Target, the cellobiose-specific IIB component of a Bacillota PTS system: MKILLICNAGMSTGILQMKLEEEAQKLHLDAEVLAIPMSEIDDHIKDSDAVLLGPQIRFAYNDVRKMVSEDKPVMVIAAQDFGIMNAEKIMNDLVEELNK

Starting nanobody: EVQLLESGGGEVQPGGSLRLSCAASGFTFSIIIMSWYRQAPGKQREWVSTIGSRGRTTYAESVKGRFTISRDNAKNTLYLQMSSLRAEDTAVYYCAKQNLGSRDSPRSEKAYDYWGQGTLVTVKP

This is the structural model for those sequences.
């Protein structure tokens, strides 16, 4: 399973990517998390199974939703969860959405 | 509704080969870890092989080098290619769907929420 994390580039993005991958391993998801800037979305979107948007780019939700198959989750990470890097909460919410 | 339907079982001589199939529906097959289990008469069901959504495979020691697990995500189908079959491989073979987000190991039956009805493989003495 491939999960795109789309947010503004920065050092904290790499840390969140690693924490999300660690949490995915605990959940036995066989998942890869790839953090990208919005400008690279076309290079990765077709190969993705889920998209997580950083809260700073929440305004892009509708555009991204249109680019992703309706059966695949597109979620905006809550600003609180992003700020404290709550990877457990983020991944649990994603799993809940995938089980719908 | 989740459905798993195994096929391809039958009788075979020792040293022979069979290919099992598991047709899956009612879930997003391409993101789910899938496993084969088997149950011989009078024995507990045992883990045979696991394949991840990205194609990583693991095998029980007793089948390494003889069995190959594979998947076709476009056809929603799981496979088990069995070669060099032995009498001890006689069992009902089941495919199992991971409960998405389970914290249980893929080798544990607890990790799986749906099972097929099974297909019988008989290796003659």
């Amino acid at each position: 399973m491939k999960i795109l994390l789309i947010c503004n580039a920065g050092m904290s993005t790499g840390i969140l990517q690693m924490k999300l991958e660690e949490e995915a391993q605990k959940l036995h998801l066989d998942a890869e998390v790839l953090a990208i800037p919005m400008s690279e979305i076309d290079d990765h979107i077709k190969d993705s199974d889920a998209v997580l948007l950083g809260p700073q780019i929440r305004f892009a939700y509708n555009d991204v939703r249109k680019m992703v198959s309706e059966d695949k989750p597109v979620m905006v990470i809550a600003a609180q969860d992003f700020g404290i890097m709550n990877a457990e909460k983020i991944m649990n919410d994603l799993v809940e959405e995938l089980n719908k | 509704e989740v459905q798993l339907l195994e096929s391809g079982g039958g009788e075979v001589q020792p040293g022979g080969s069979l290919r099992l199939s598991c047709a899956a529906s009612g879930f997003t097959f391409s993101i789910i870890i899938m496993s084969w289990y088997r149950q011989a008469p009078g024995k507990q069901r045992e883990w045979v092989s696991t394949i991840g959504s990205r194609g990583r495979t693991t095998y029980a020691e007793s089948v390494k080098g003889r069995f190959t697990i594979s998947r076709d995500n476009a056809k929603n189908t799981l496979y088990l290619q069995m070669s060099s079959l032995r009498a001890e491989d006689t069992a009902v073979y089941y495919c199992a769907k991971q409960n998405l987000g389970s914290r249980d190991s893929p080798r544990s039956e607890k990790a799986y929420d749906y099972w097929g009805q099974g297909t019988l493989v008989t290796v003659k003495p």

The site comprised two helical stretches of the target (E23–L27 and E88–N99), the H28–D30 loop and the strand after it, and a patch around M1, D49 and D71. Numbering is sequential along each chain, with no antibody scheme. All structures and binding outcomes here were computed, not measured.

Initially, the binder's CDR1 packed against the target through I31 and I33, CDR2 engaged target D30 and E32, and CDR3 spanned target H28 and both helices. Each variant was compared with the baseline, the best design up to that point.

## Variant 1: I33→P

I33→P in CDR1 was expected to hurt badly and was dropped. Isoleucine had rested against target H28 and D30, whereas the proline variant could not be placed reliably. Proline restricts the backbone and removes an amide hydrogen, so it may have distorted the loop's base.

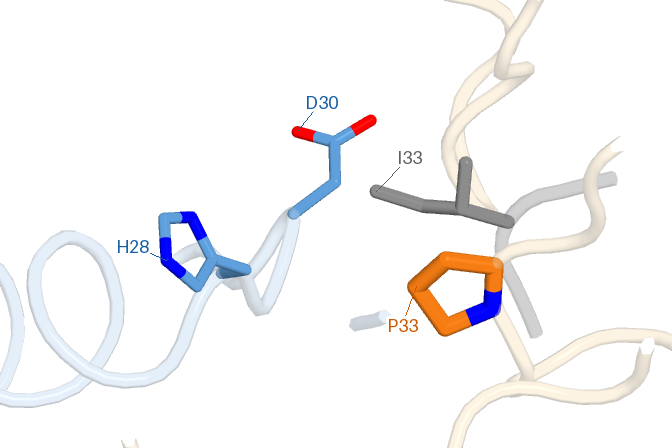
I33→P beside target H28 and D30, with the old side chain gray, the new one orange and target residues blue. Dashes in these pictures mark polar contacts in a single prediction; some don't hold up in repeat predictions, and the text doesn't count them.

## Variant 2: S102→Y

In CDR3, S102→Y was expected to hurt severely. Serine had only grazed target K26, L27 and H28, and tyrosine left the binding mode uncertain. Perhaps the loop could not accommodate a ring here. Serine stayed.

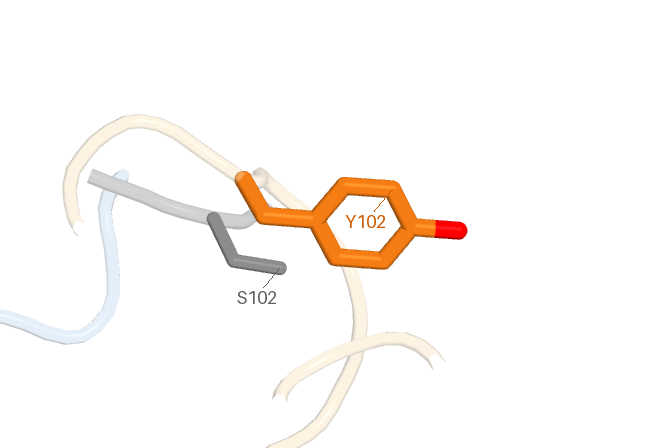
S102→Y, with no target residue near enough to draw.

## Variant 3: G101→I

The neighboring edit, G101→I, was expected to hurt and was discarded. Glycine had lightly touched target L27, L29 and V95, but isoleucine gave no trustworthy complex. Despite those hydrophobic neighbors, the position may have needed glycine's small size or backbone freedom.

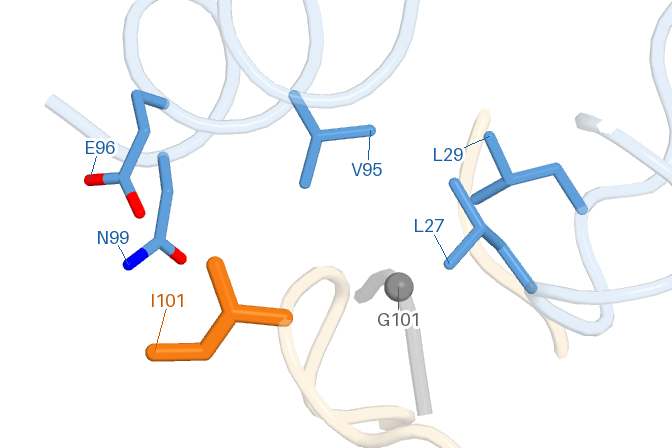
G101→I with target L27, L29, V95, E96 and N99.

## Variant 4: S30→R

S30→R in CDR1 was expected to help and entered the baseline. Serine had lacked a steady partner, while arginine formed salt bridges with target D49 and D71. Reaching two carboxylates probably outweighed repulsion from nearby target K72.

Elsewhere, binder L100 gained a backbone hydrogen bond to target N99 and stopped packing against L29, and binder S53 lost one hydrogen bond to target D30.

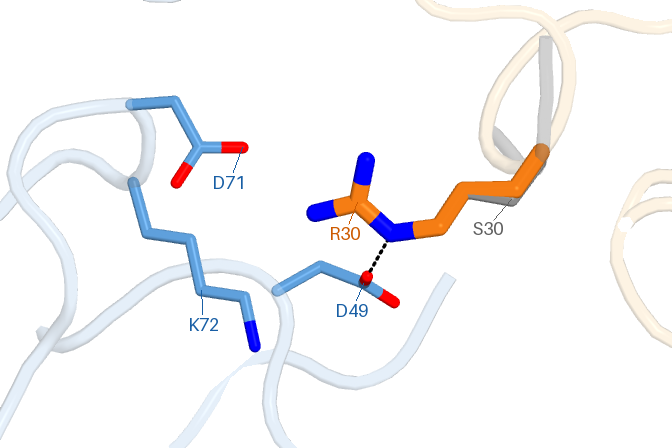
S30→R with target D49, D71 and K72.

## Variant 5: I31→K

One position along, I31→K was expected to hurt greatly, so isoleucine remained. It had packed against target D49 and L98, and lysine produced no dependable model. Even beside an acidic patch, a charge may have been costly where a hydrocarbon side chain met leucine.

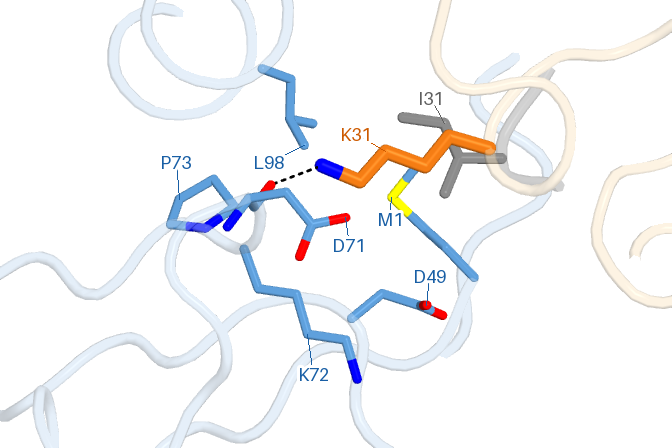
I31→K among target M1, D49, D71, K72, P73 and L98.

## Variant 6: S105→D

Little change was expected from S105→D in CDR3, and it was not kept. Both residues merely brushed target H28, suggesting that neither side chain contributed much.

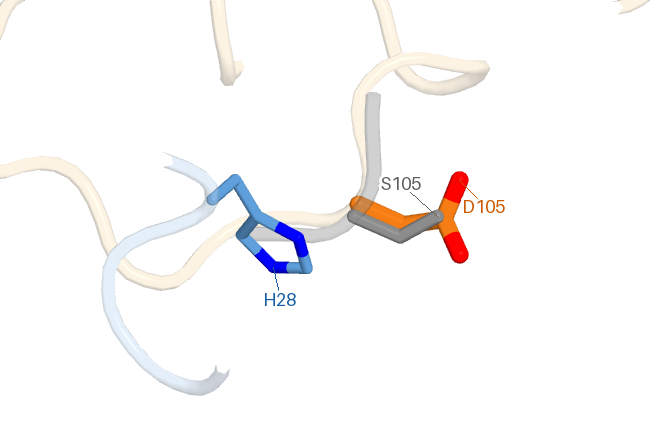
S105→D near target H28.

## Variant 7: G52→L

G52→L in CDR2 was expected to make little difference, and the baseline stood. Leucine turned a glancing contact with target D30 into packing. Binder S53 regained its hydrogen bond to D30, and binder L100 its contact with target L29. However, D30 lost its packing with binder I33 and a salt bridge with binder R56, so gains and losses may have canceled.

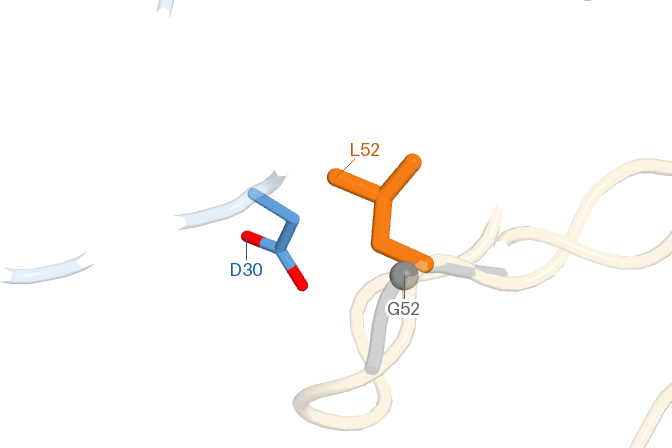
G52→L beside target D30.

## Variant 8: G101→S

G101→S was expected to hurt and was set aside. Where glycine had skimmed target L27 and V95, serine hydrogen-bonded to N99. Meanwhile, binder L100 lost its packing against target L98 and its backbone bond to N99, and binder D104 lost its backbone bond to target H28. Together with the isoleucine result, this suggested that CDR3's shape depended on glycine.

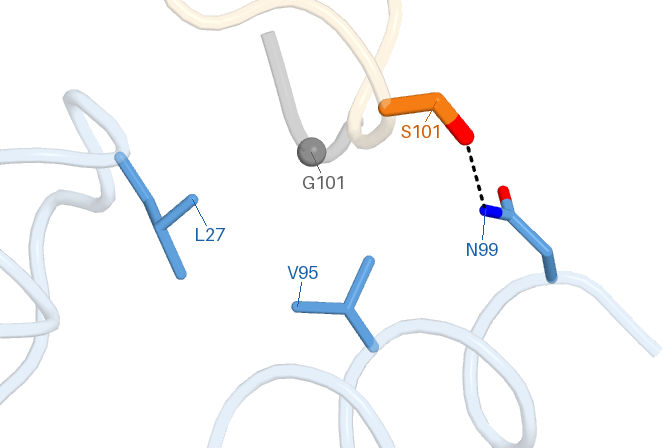
G101→S with target L27, V95 and N99.

## Variant 9: S53→R

In CDR2, S53→R was expected to hurt badly and was rejected. Serine had hydrogen-bonded to the target backbone at M1 and D30, and its own backbone also bonded to D30. Arginine yielded no reliable arrangement, plausibly because it was too long for such a close approach.

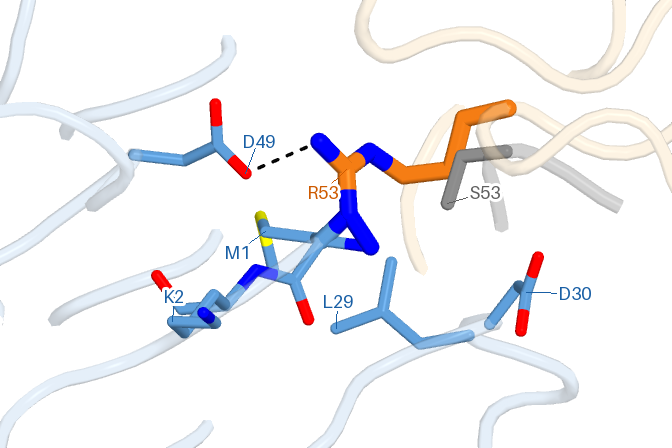
S53→R with target M1, K2, L29, D30 and D49.

## Variant 10: R103→Y

R103→Y in CDR3 was expected to help, and it joined R30 in the baseline. Arginine's salt bridges with target E23 and E88 gave way to hydrogen bonds with E23 and N92, plus packing against E23 and K26. Contact with target L27 and the backbone bond to H28 persisted, while binder I33 shifted from target D30 to L29. A ring with a polar tip apparently suited this helical surface better than a flexible cation.

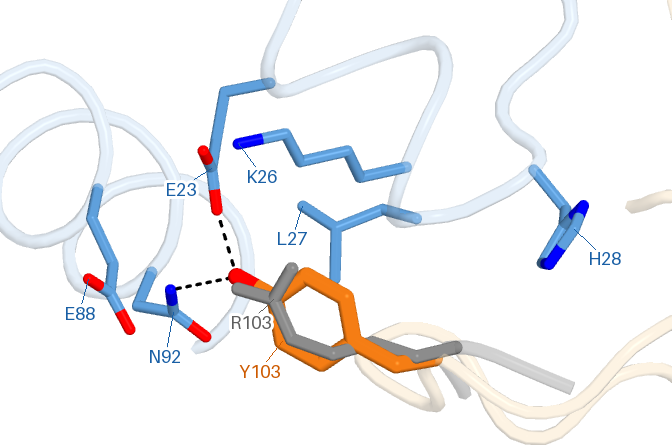
R103→Y with target E23, K26, L27, H28, E88 and N92.

## Variant 11: Y103→E

At the same position, Y103→E was expected to hurt severely, so tyrosine stayed. Glutamate kept only the contact with target L27 and the backbone bond to H28. Binder Q98 also lost its bond to the target's L27 backbone, although binder I33 and L100 picked up packing. Losing the ring and placing a negative charge near target E23 and E88 probably both mattered.

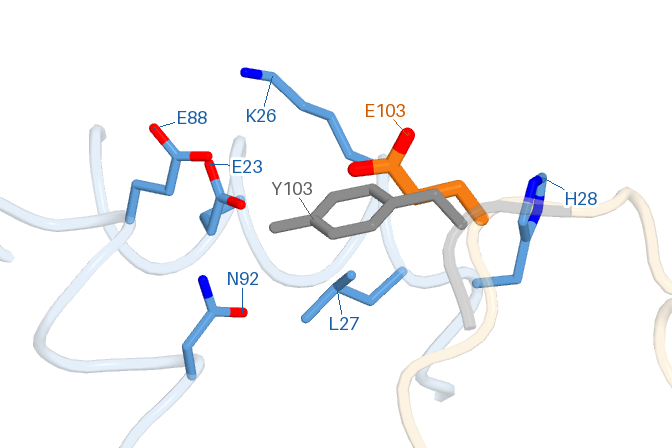
Y103→E with target E23, K26, L27, H28, E88 and N92.

## Variant 12: S53→R

Repeated on the baseline containing Y103, S53→R was again expected to hurt greatly and was dropped. Serine had still bonded to target M1 and D30, and arginine again left the complex uncertain. The likely crowding seemed unaffected by the CDR3 edit.

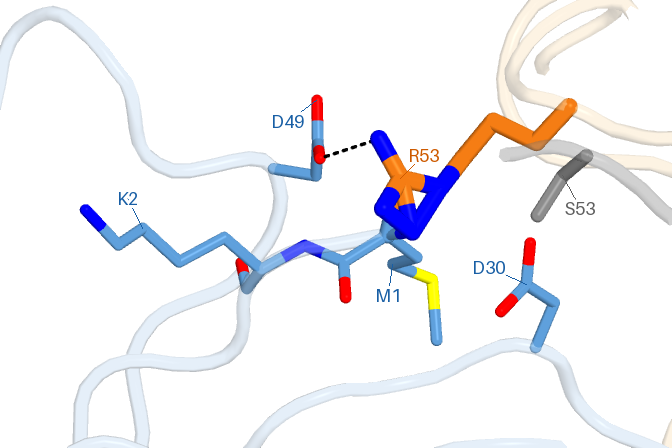
S53→R with target M1, K2, D30 and D49.

## Variant 13: I33→R

Back in CDR1, I33→R was expected to hurt and was not adopted. Packing against target L29 was replaced by a hydrogen bond to the H28 backbone. One bond may not have repaid the cost of drawing a charged group away from water.

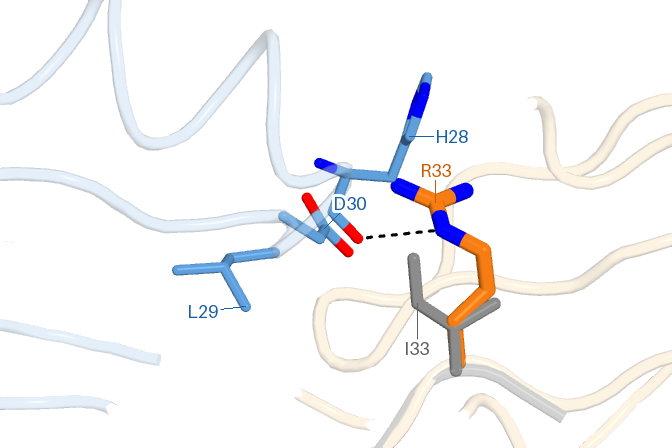
I33→R beside target H28, L29 and D30.

## Variant 14: I33→L

I33→L was expected to help and was carried forward with R30 and Y103. Isoleucine had packed against target L29, whereas leucine only grazed H28, so the contacts did not explain the gain. Moving the branch away from the backbone may have eased the binder's local fit.

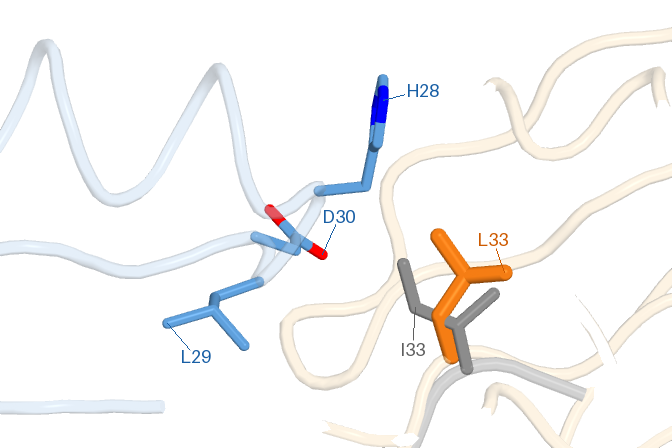
I33→L beside target H28, L29 and D30.

## Variant 15: K110→E

The CDR3 charge reversal K110→E was expected to leave binding about the same, and lysine remained. Neither residue held a steady contact with the target, which probably explained the indifference to charge.

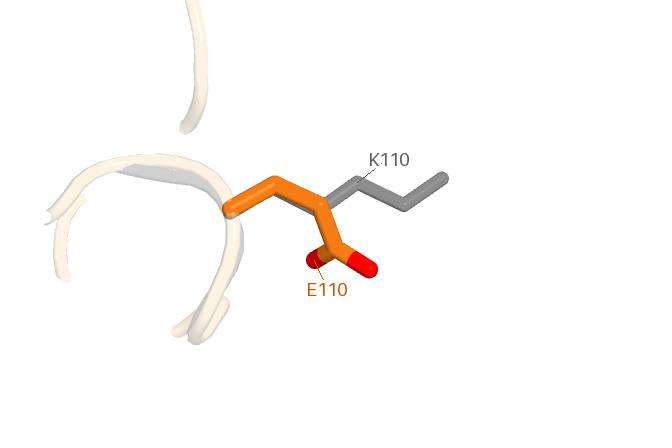
K110→E, with no target residue close enough to show.

## Variant 16: Y103→F

Y103→F was expected to hurt badly and was discarded. Phenylalanine preserved packing against target K26 and L27 and the backbone bond to H28, and binder R54 gained contact with target A31. However, the hydrogen bonds to target E23 and N92 disappeared, along with the E23 packing. Since only the hydroxyl was removed, that group appeared central to tyrosine's advantage.

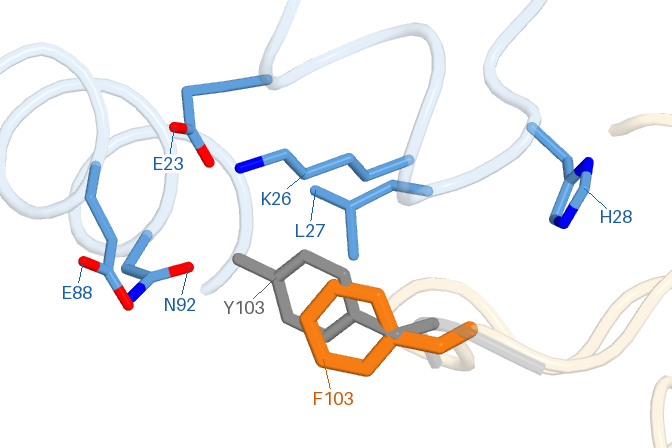
Y103→F with target E23, K26, L27, H28, E88 and N92.

## Variant 17: D104→R

D104→R in CDR3 was expected to hurt, leaving the baseline unchanged. Both residues made the same backbone hydrogen bond to target H28, so the contacts offered no explanation. Aspartate may have supported the loop's own conformation.

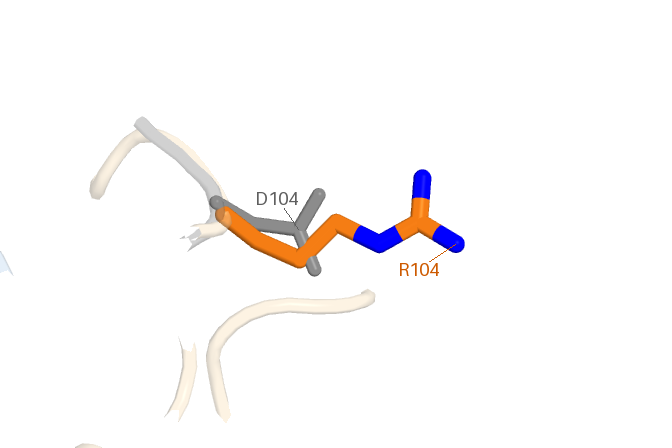
D104→R, with no target residue near enough to draw.

## The resulting design

The best design was variant 14, carrying S30→R/I33→L/R103→Y, and it was predicted to bind far better than the start.

Its sequence: EVQLLESGGGEVQPGGSLRLSCAASGFTFRIILMSWYRQAPGKQREWVSTIGSRGRTTYAESVKGRFTISRDNAKNTLYLQMSSLRAEDTAVYYCAKQNLGSYDSPRSEKAYDYWGQGTLVTVKP

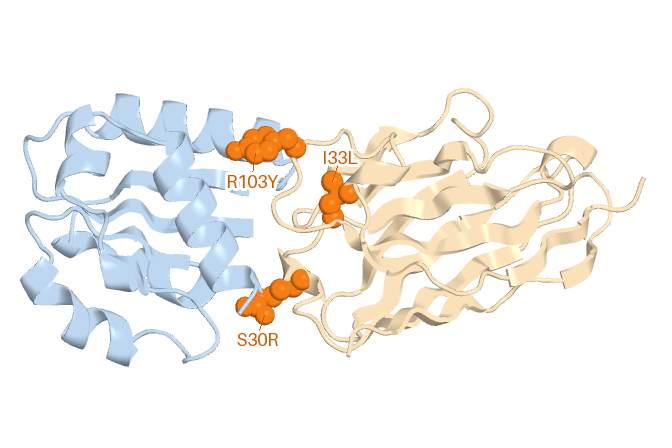
The final complex, with the target pale blue, the binder pale orange and side chains differing from the start as orange spheres.

The predictions favored arginine at binder position 30, facing target D49 and D71, and tyrosine at 103, with its ring against target K26 and L27 and its hydroxyl reaching E23 and N92. They also favored aliphatic residues at 31 and 33, with leucine the best tried at 33, a small polar serine at 53, and glycine at 101.

Several unedited binder residues completed the modelled interface: R54 paired with target E32, Q98 bonded to the target backbone at L27 and H28, L100 lay against target L98 and N99, and P106 against H28.

The predictions disfavored lysine at 31, proline or arginine at 33, arginine at 53 or 104, isoleucine or serine at 101, tyrosine at 102, and glutamate or phenylalanine at 103. On this acidic site, added positive charge was favored only at position 30, where it reached carboxylates without replacing a side chain already in steady contact.